The target is 6-carboxy-5,6,7,8-tetrahydropterin synthase from Phycisphaerae.

Target sequence: MHPLHANSPTISVQRRFKARHAVTIGGVEETMHEHDWHVRVEVAGPLDDEGLLIDFHLLEQALDSVLEPFRNGDFNGTPPFDEWNPSAENIARHLIEAIVHQRLPEEARDRIEAGCAIVEEAPGCHATYYSDPTQK

Starting minibinder sequence: SAQYMLLEYGFDFADIIDKDPERLERVVDKLLAILKEKGVVPEDMSREEFIELLRKYSEAVKDENGNLRAPEEVELPQ

Predicted starting complex, target first:
């Protein structure tokens, strides 16, 4: 599922940060290394009577709260990457799922019909994870 | 900001503290180190003190039915 709705506008926010990870590939964990990560989160839903979906600052604050444990630190061993391989795909999954199910205030969450996170691990190398918060 | 990390961990681990103690054991030292580094908790906080603090936050984020409260409704434990 993705947020292509004729009448459901999308808003987005983005951040850059440094963090280290080591991905397990074929059962072999690579050497820990650092990236300059670029992430973008998009959410979609109906506009209210003032023509707003939600305040950008709420989305920015939610994204910052999810990122903070990883900034200038490690994905590996920091939940949920104590259990999940810290691939760009799983990082994108974590960002959007946490934002749309928890980190946004309840009133904002109730307005969101779709969302995604886009994680750029390196120039031109993106992983995207789509979430439908109306489906549990 | 780093100041809200304990609240967010309360939400993240609302069920894990009681249902998955092995996972808590795997992560608690890393989480405490992160919070000390970011100045959220005292440098001399013990592991046991941190687990109790995390339990208080996990309890604070649930209503009487066990459902998660809205973050703005949570009273931060002292």
């Amino acid at each position: 599922m993705h947020p292509l709705h004729a009448n459901s506008p999308t808003i987005s926010v983005q951040r850059r940060f440094k963090a280290r990870h080591a991905v397990t590939i074929g059962g072999v964990e690579e050497t820990m290394h650092e990236h300059d990560w670029h992430v973008r989160v998009e959410v979609a839903g109906p506009l209210d009577d003032e023509g707003l979906l939600i305040d950008f600052h709420l989305l920015e604050q939610a994204l910052d709260s999810v990122l903070e444990p990883f900034r200038n630190g490690d994905f590996n061993g920091t939940p949920p990457f104590d259990e999940w391989n810290p691939s760009a795909e799983n990082i994108a999954r974590h960002l959007i799922e946490a934002i749309v199910h928890q980190r946004l205030p309840e009133e904002a969450r109730d307005r969101i019909e779709a969302g995604c996170a886009i994680v750029e691990e390196a120039p031109g190398c993106h992983a995207t994870y789509y979430s439908d918060p109306t489906q549990k | 900001s780093a100041q809200y990390m304990l609240l967010e961990y309360g939400f993240d681990f609302a069920d894990i503290i009681d249902k998955d103690p092995e996972r808590l054991e795997r992560v608690v030292d890393k989480l405490l180190a992160i919070l000390k580094e970011k100045g959220v908790v005292p440098e001399d906080m013990s592991r046991e003190e941190f687990i109790e603090l995390l339990r208080k936050y996990s309890e604070a984020v649930k209503d009487e039915n066990g459902n998660l409260r809205a973050p703005e409704e949570v009273e931060l434990p002292q």

All structures and binding outcomes here come from computed models of the complex, not from measurements.

Trial 1 applies K38->N + E72->S to the starting binder, and predicted affinity is much lower. In helix 2, binder K38 forms a salt bridge with target E68 and hydrogen-bonds to its backbone, while binder loop residue E72 rests against target P105. The variant cannot be placed reliably. A short, neutral asparagine probably cannot replace the lysine, though either mutation could be responsible. The starting design remains the current lead.

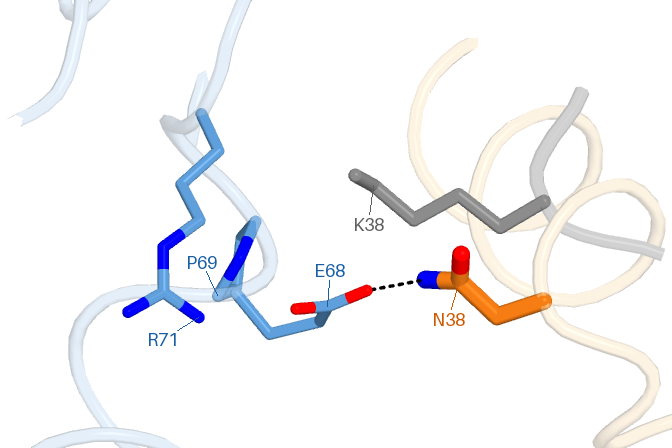
K38->N near target E68, P69 and R71, with the old side chain gray, the new one orange and target residues blue. Only one of the repeated predictions is pictured each time, with dashes for its possible hydrogen bonds; some don't hold up in repeat predictions, and the text doesn't count them.

Trial 2, M5->K + K38->H + P71->H, lowers predicted affinity. In helix 1, M5 lies against target E68 and P69; lysine keeps the E68 contact and hydrogen-bonds to the backbone of target E68 and R71. Binder H38 trades the salt bridge for contacts with target N72 and G73, and loop residue H71 bonds to target S65. The binder shifts and its E8 loses a salt bridge to target R103, so the new hydrogen bonds may not repay what is lost.

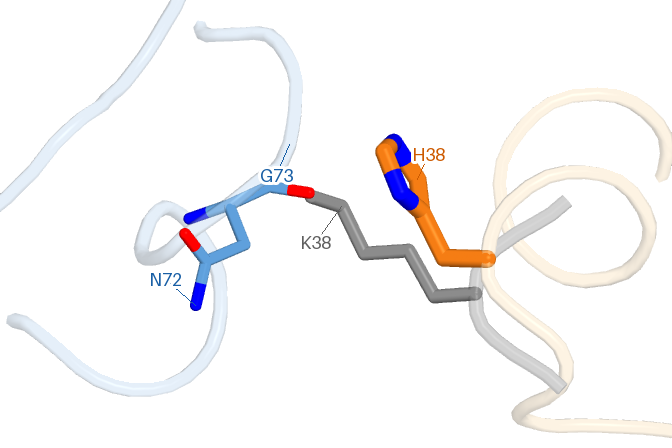
K38->H near target N72 and G73, with the old binder laid onto the new pose.

With F11->T + R23->N + V27->Y in trial 3, predicted affinity drops sharply. In the current lead, F11 touches target Q102, R23 pairs with target D82 and E83, and V27 sits against target P79 and D82. The variant has no dependable pose. Removing a positive charge beside two acids is a plausible cost, as is crowding from the tyrosine.

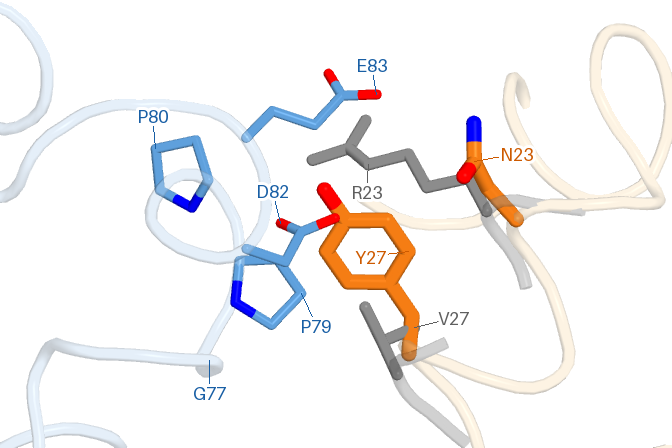
R23->N + V27->Y laid onto the earlier pose, near target G77, P79, P80, D82 and E83.

Trial 4 makes M5->L + I34->L, and predicted affinity is lower. Binder M5 contacts target E68 and P69, and I34 in helix 2 contacts target T78. Both replacements stay hydrophobic, which suggests that shape matters, but the modeled complex is too uncertain to show how.

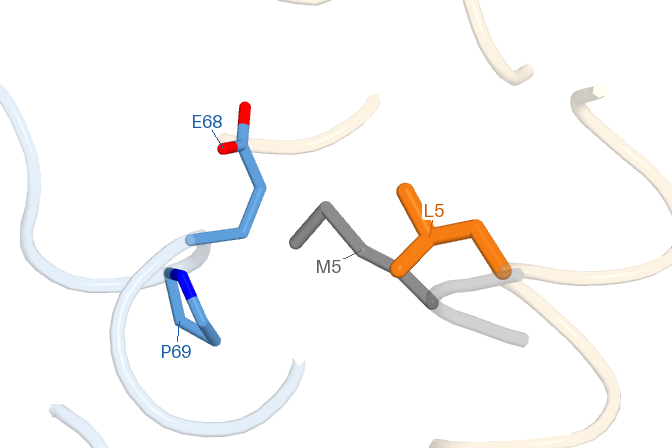
M5->L laid onto the earlier pose, beside target E68 and P69.

In trial 5, Y9->L + K30->L gives much lower predicted affinity. Binder Y9 leans on target P69, while K30 forms a salt bridge with target D74 and bonds to the backbone of target N76. No reliable placement emerges. Leucine offers neither an aromatic face for the proline nor a charge for the aspartate, and either loss could matter.

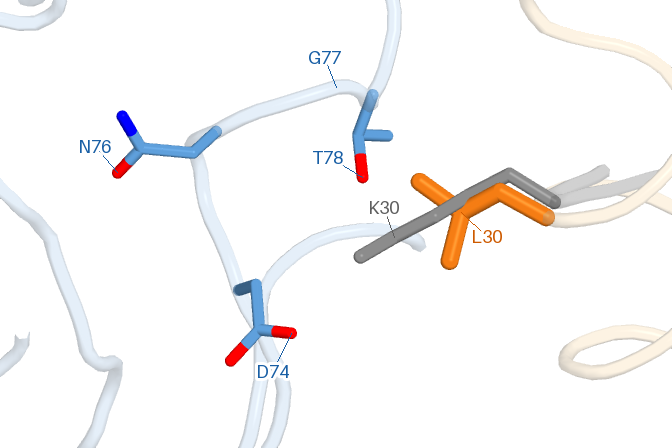
K30->L overlaid on the earlier pose, near target D74, N76, G77 and T78.

Trial 6 combines S1->R + D20->E + R26->Y, and predicted affinity falls steeply. Binder S1 only grazes target E68, D20 sits near the like-charged target E83, and R26 pairs with target D82 and E83. The new contacts are uncertain, but the mutations keep the acid at position 20 while removing a nearby positive charge, probably a poor match for this acidic patch.

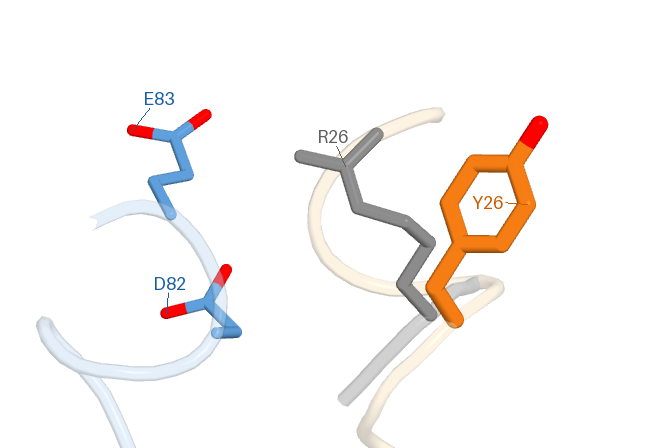
R26->Y overlaid on the earlier pose, beside target D82 and E83.

For E8->A + R26->E + V27->I in trial 7, predicted affinity is far lower. Alanine cannot keep the salt bridge from binder E8 to target R103, glutamate reverses the charge facing target D82 and E83, and isoleucine adds bulk by target P79. The charge changes are the likelier causes, although there is no trustworthy pose to check.

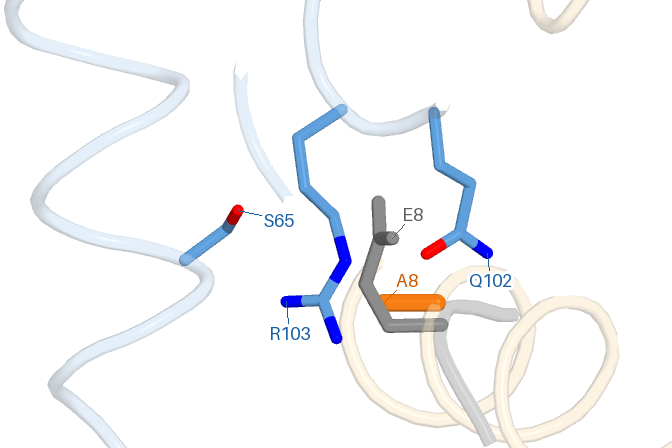
E8->A laid onto the earlier pose, near target S65, Q102 and R103.

Trial 8, R26->K + P71->E, has lower predicted affinity. Lysine preserves the charge that pairs with target D82 and E83, but may span the two acids less well than arginine's broad guanidinium group. Replacing binder P71, which only brushes target Q102, could also loosen its loop. The variant's placement is too uncertain to separate these ideas.

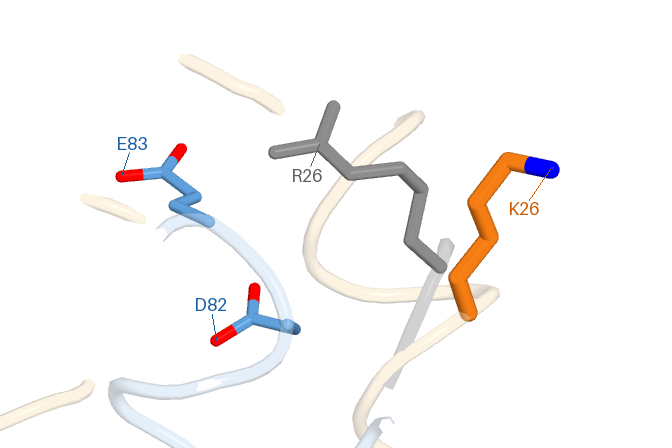
R26->K beside target D82 and E83.

Trial 9 introduces D20->E + K30->R + I34->A, and predicted affinity is much lower. Binder position 20 stays acidic, arginine changes the shape of the group that pairs with target D74, and alanine removes most of the side chain touching target T78. Lost packing is one possible cause, but the variant settles into no clear pose.

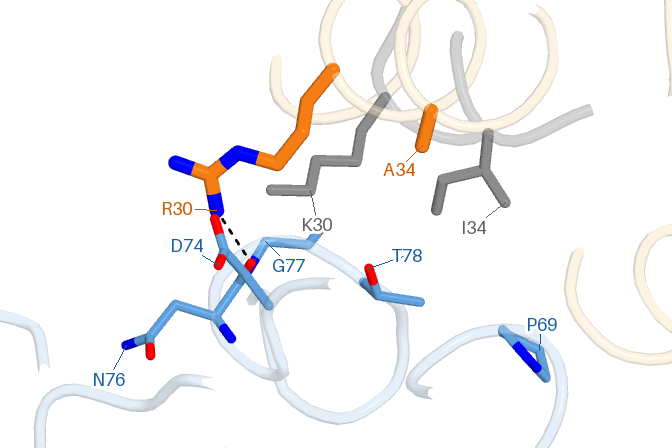
K30->R + I34->A near target P69, D74, N76, G77 and T78.

In trial 10, F11->Y + D12->A + L31->N gives much higher predicted affinity. Where binder L31 rests on target P79, asparagine hydrogen-bonds to target T78 and the backbone of G77. Binder position 11 moves from target Q102 to R103, and A12 gives up the aspartate's salt bridge to that arginine. The pose shifts, letting binder E8 bond to target S65 and binder Y9 to target T78, although K30 loses its salt bridge. A polar side chain may suit the exposed backbone of this target loop better than leucine, but no single mutation is isolated. All three carry forward in the current lead.

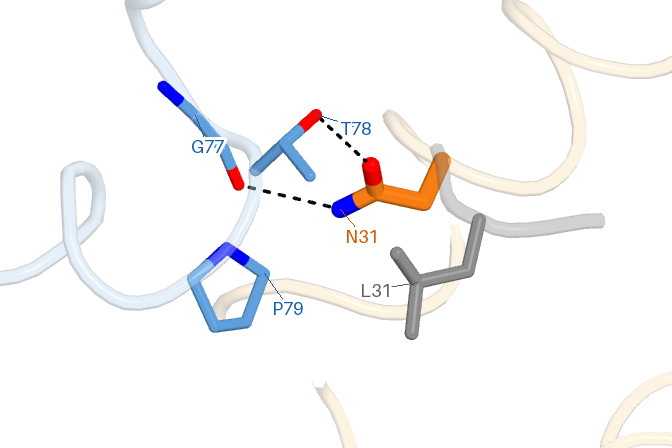
L31->N near target G77, T78 and P79.

Trial 11 makes the reversions A12->D + N31->L, and predicted affinity is much lower. Binder D12 regains target R103, L31 returns to target P79, and K30 again pairs with target D74. The hydrogen bonds of N31 disappear, however, as does the packing of binder E8 against target S65 and P69. Since Y11 is unchanged, A12, N31 or both matter to the previous gain. Restored salt bridges apparently do not compensate for the shifted fit.

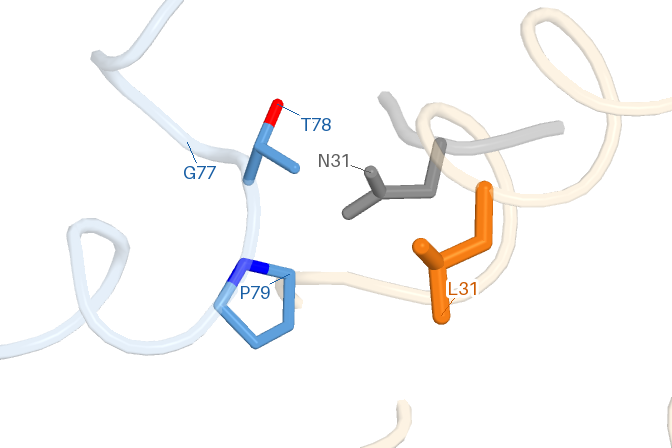
N31->L near target G77, T78 and P79.

With E8->S + A12->R + V27->A, trial 12 lowers predicted affinity greatly. Binder S8 still reaches target S65 and P69 but has no salt bridge to target R103. Binder R12 gains one with target D82, while A27 nearly loses touch with that residue. Hydrogen bonds from binder Y9 and K30 to the target loop also vanish, and together these losses seem to outweigh the new charge pair.

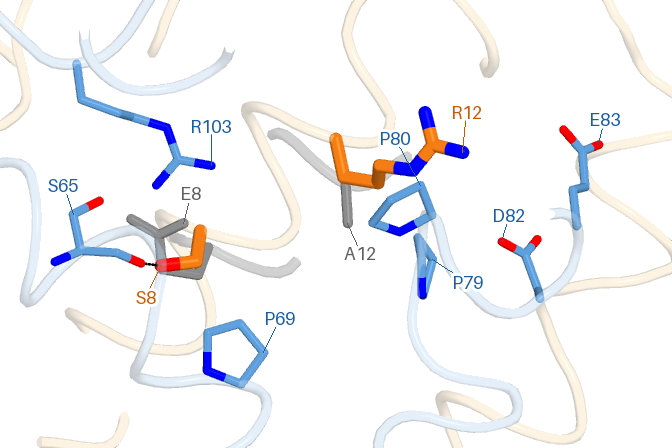
E8->S + A12->R among target S65, P69, P79, D82, E83 and R103.

Trial 13, Y11->F + A70->P + E73->L, leaves predicted affinity about the same. Binder F11 keeps contact with target R103 and adds Q102, suggesting that the hydroxyl is dispensable here. In the binder's loop, position 70 lets go of target P105 as P71 takes it up, and L73 finds no lasting partner. These exchanges may cancel out, and the current lead is kept.

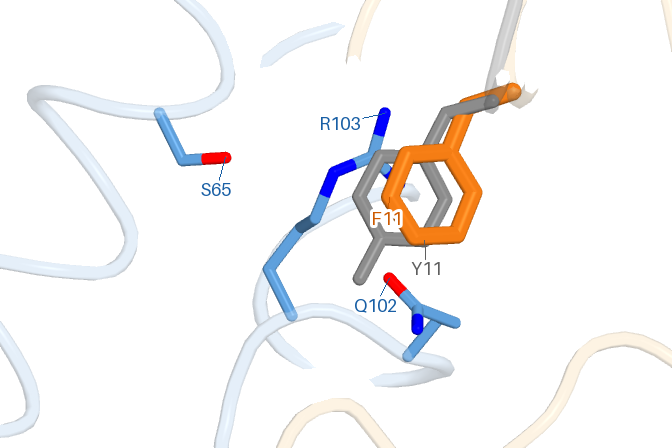
Y11->F near target S65, Q102 and R103.

Trial 14 pairs M5->L + K30->L, and predicted affinity is lower. Binder L5 touches target E68 and P69 just as methionine does. L30 stays against target G77 but cannot hydrogen-bond to the backbone of N76, and binder Y9 loses its bond to target T78. The contacts point toward position 30, though M5->L also accompanies the decline in trial 4.

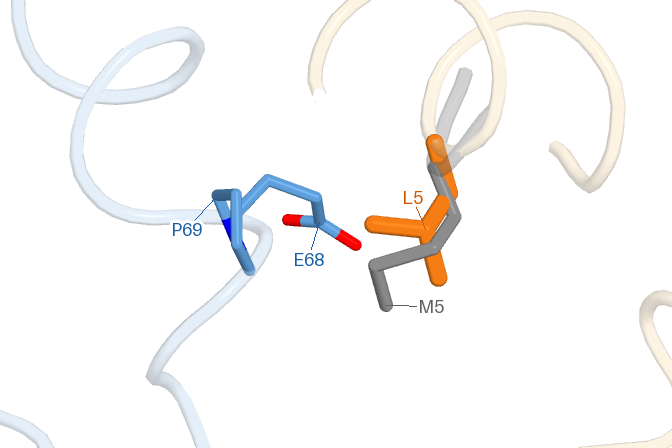
M5->L beside target E68 and P69.

For Y11->R + I34->L in trial 15, predicted affinity is far higher. Binder R11 stays against target R103 despite their like charges and adds a hydrogen bond to target S65. L34 meets target D74, where isoleucine only skims T78. Binder Y4 and Y9 gain bonds to the backbone of target S65 and P69 respectively, while E8 gains contact with target E68 and loses its salt bridge. Better seating of helix 1 may explain the gain. I34->L also appears in trial 4, in another background, so its contribution is unresolved. Both mutations join the current lead.

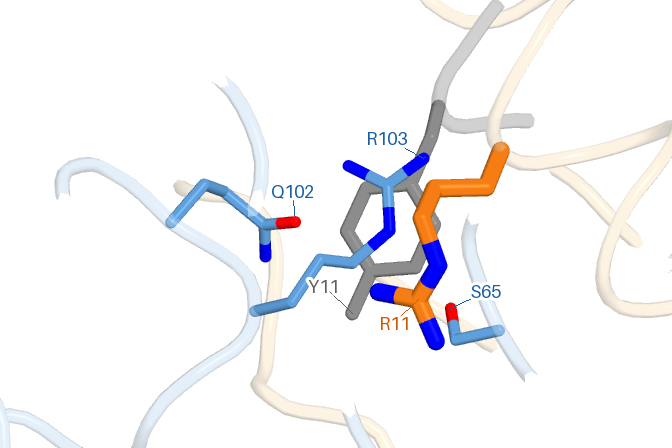
Y11->R near target S65, Q102 and R103.

Trial 16 makes E8->A + Y9->R + R26->F, and predicted affinity drops far below that of the current lead. Binder E8 bonds to target S65, Y9 lies against target P69 and T78, and R26 pairs with target E83. The variant cannot be positioned with confidence, plausibly because both helices lose anchoring side chains at once.

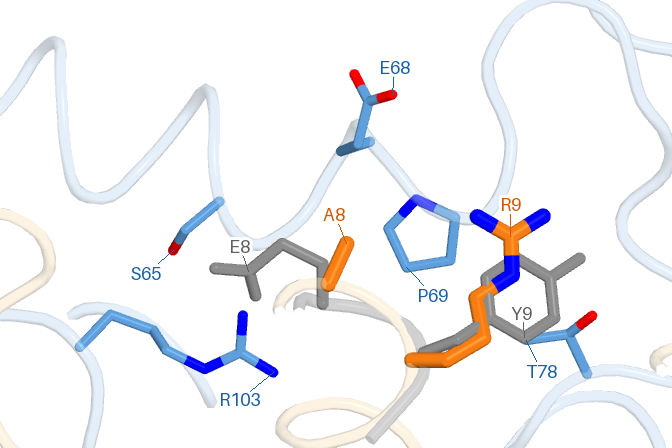
E8->A + Y9->R near target S65, E68, P69, T78 and R103.

In trial 17, M5->P + E8->P + I16->L yields much lower predicted affinity. Binder P5 loses target E68, and P8 keeps its packing without the hydrogen bond to target S65. L16 touches target P79, as isoleucine does. Binder Y4 and Y9 also lose their bonds to the target backbone, consistent with two prolines distorting helix 1.

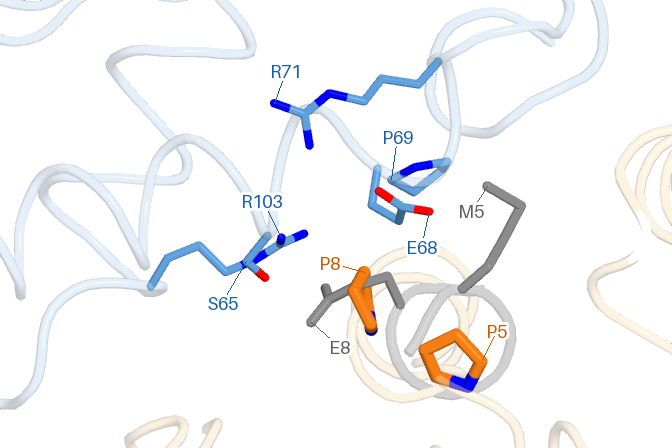
M5->P + E8->P near target S65, E68, P69, R71 and R103.

Trial 18 combines E8->V + L68->K + E72->L, and predicted affinity is much lower. Binder V8 touches target S65 and P69 but lacks glutamate's hydrogen bond. In the binder's loop, K68 loses leucine's packing and backbone bond to target Q102, while position 72 moves from target L58 to Q61 and P105. Binder K30 and L34 also stop resting against target D74, so the cost may be spread across the interface.

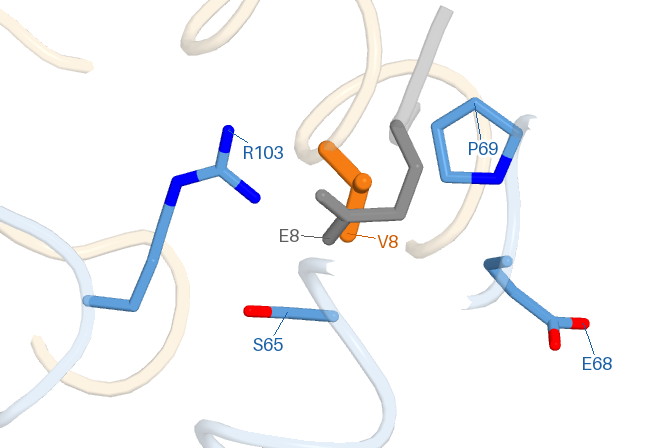
E8->V near target S65, E68, P69 and R103.

The best design is that of trial 15. It differs from the start by F11->R + D12->A + L31->N + I34->L, and has much higher predicted affinity and a confidently modeled interface.

Final sequence: SAQYMLLEYGRAFADIIDKDPERLERVVDKNLALLKEKGVVPEDMSREEFIELLRKYSEAVKDENGNLRAPEEVELPQ

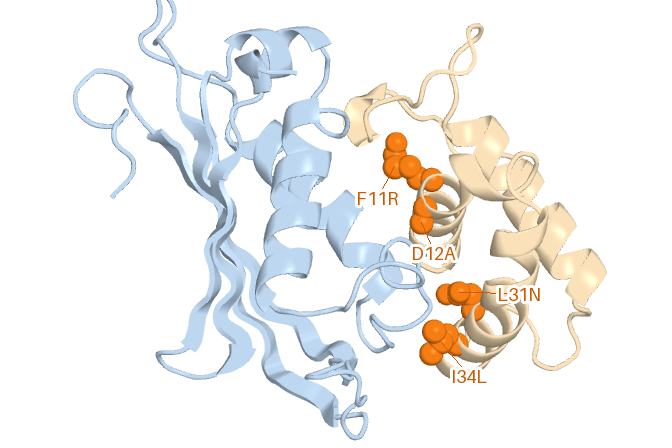
The whole final complex, with the target pale blue, the binder pale orange and side chains that differ from the start as orange spheres.

The predictions favor a binder that combines packing with hydrogen bonds along target S65 to P69 and the loop from D74 to P79. On binder helix 1, that means glutamate at 8 and arginine at 11 for target S65, tyrosines at 4 and 9 for the target backbone, methionine at 5, a small residue at 12, and hydrophobic side chains at 13 and 16 against target P79. On helix 2, they favor asparagine at 31 for target G77 and T78, lysine at 30 and leucine at 34 by target D74, lysine at 38 for the target backbone, and arginines at 23 and 26 facing target D82 and E83. Binder L68 adds a loop contact with target Q102.

The predictions disfavor prolines in helix 1, replacing binder E8, removing positive charge from helix 2, and restoring D12 with L31. An added salt bridge does not raise predicted affinity where hydrogen bonds to the target loop are lost with it. Because every trial changes several residues, these preferences are firmer for combinations than for any single position.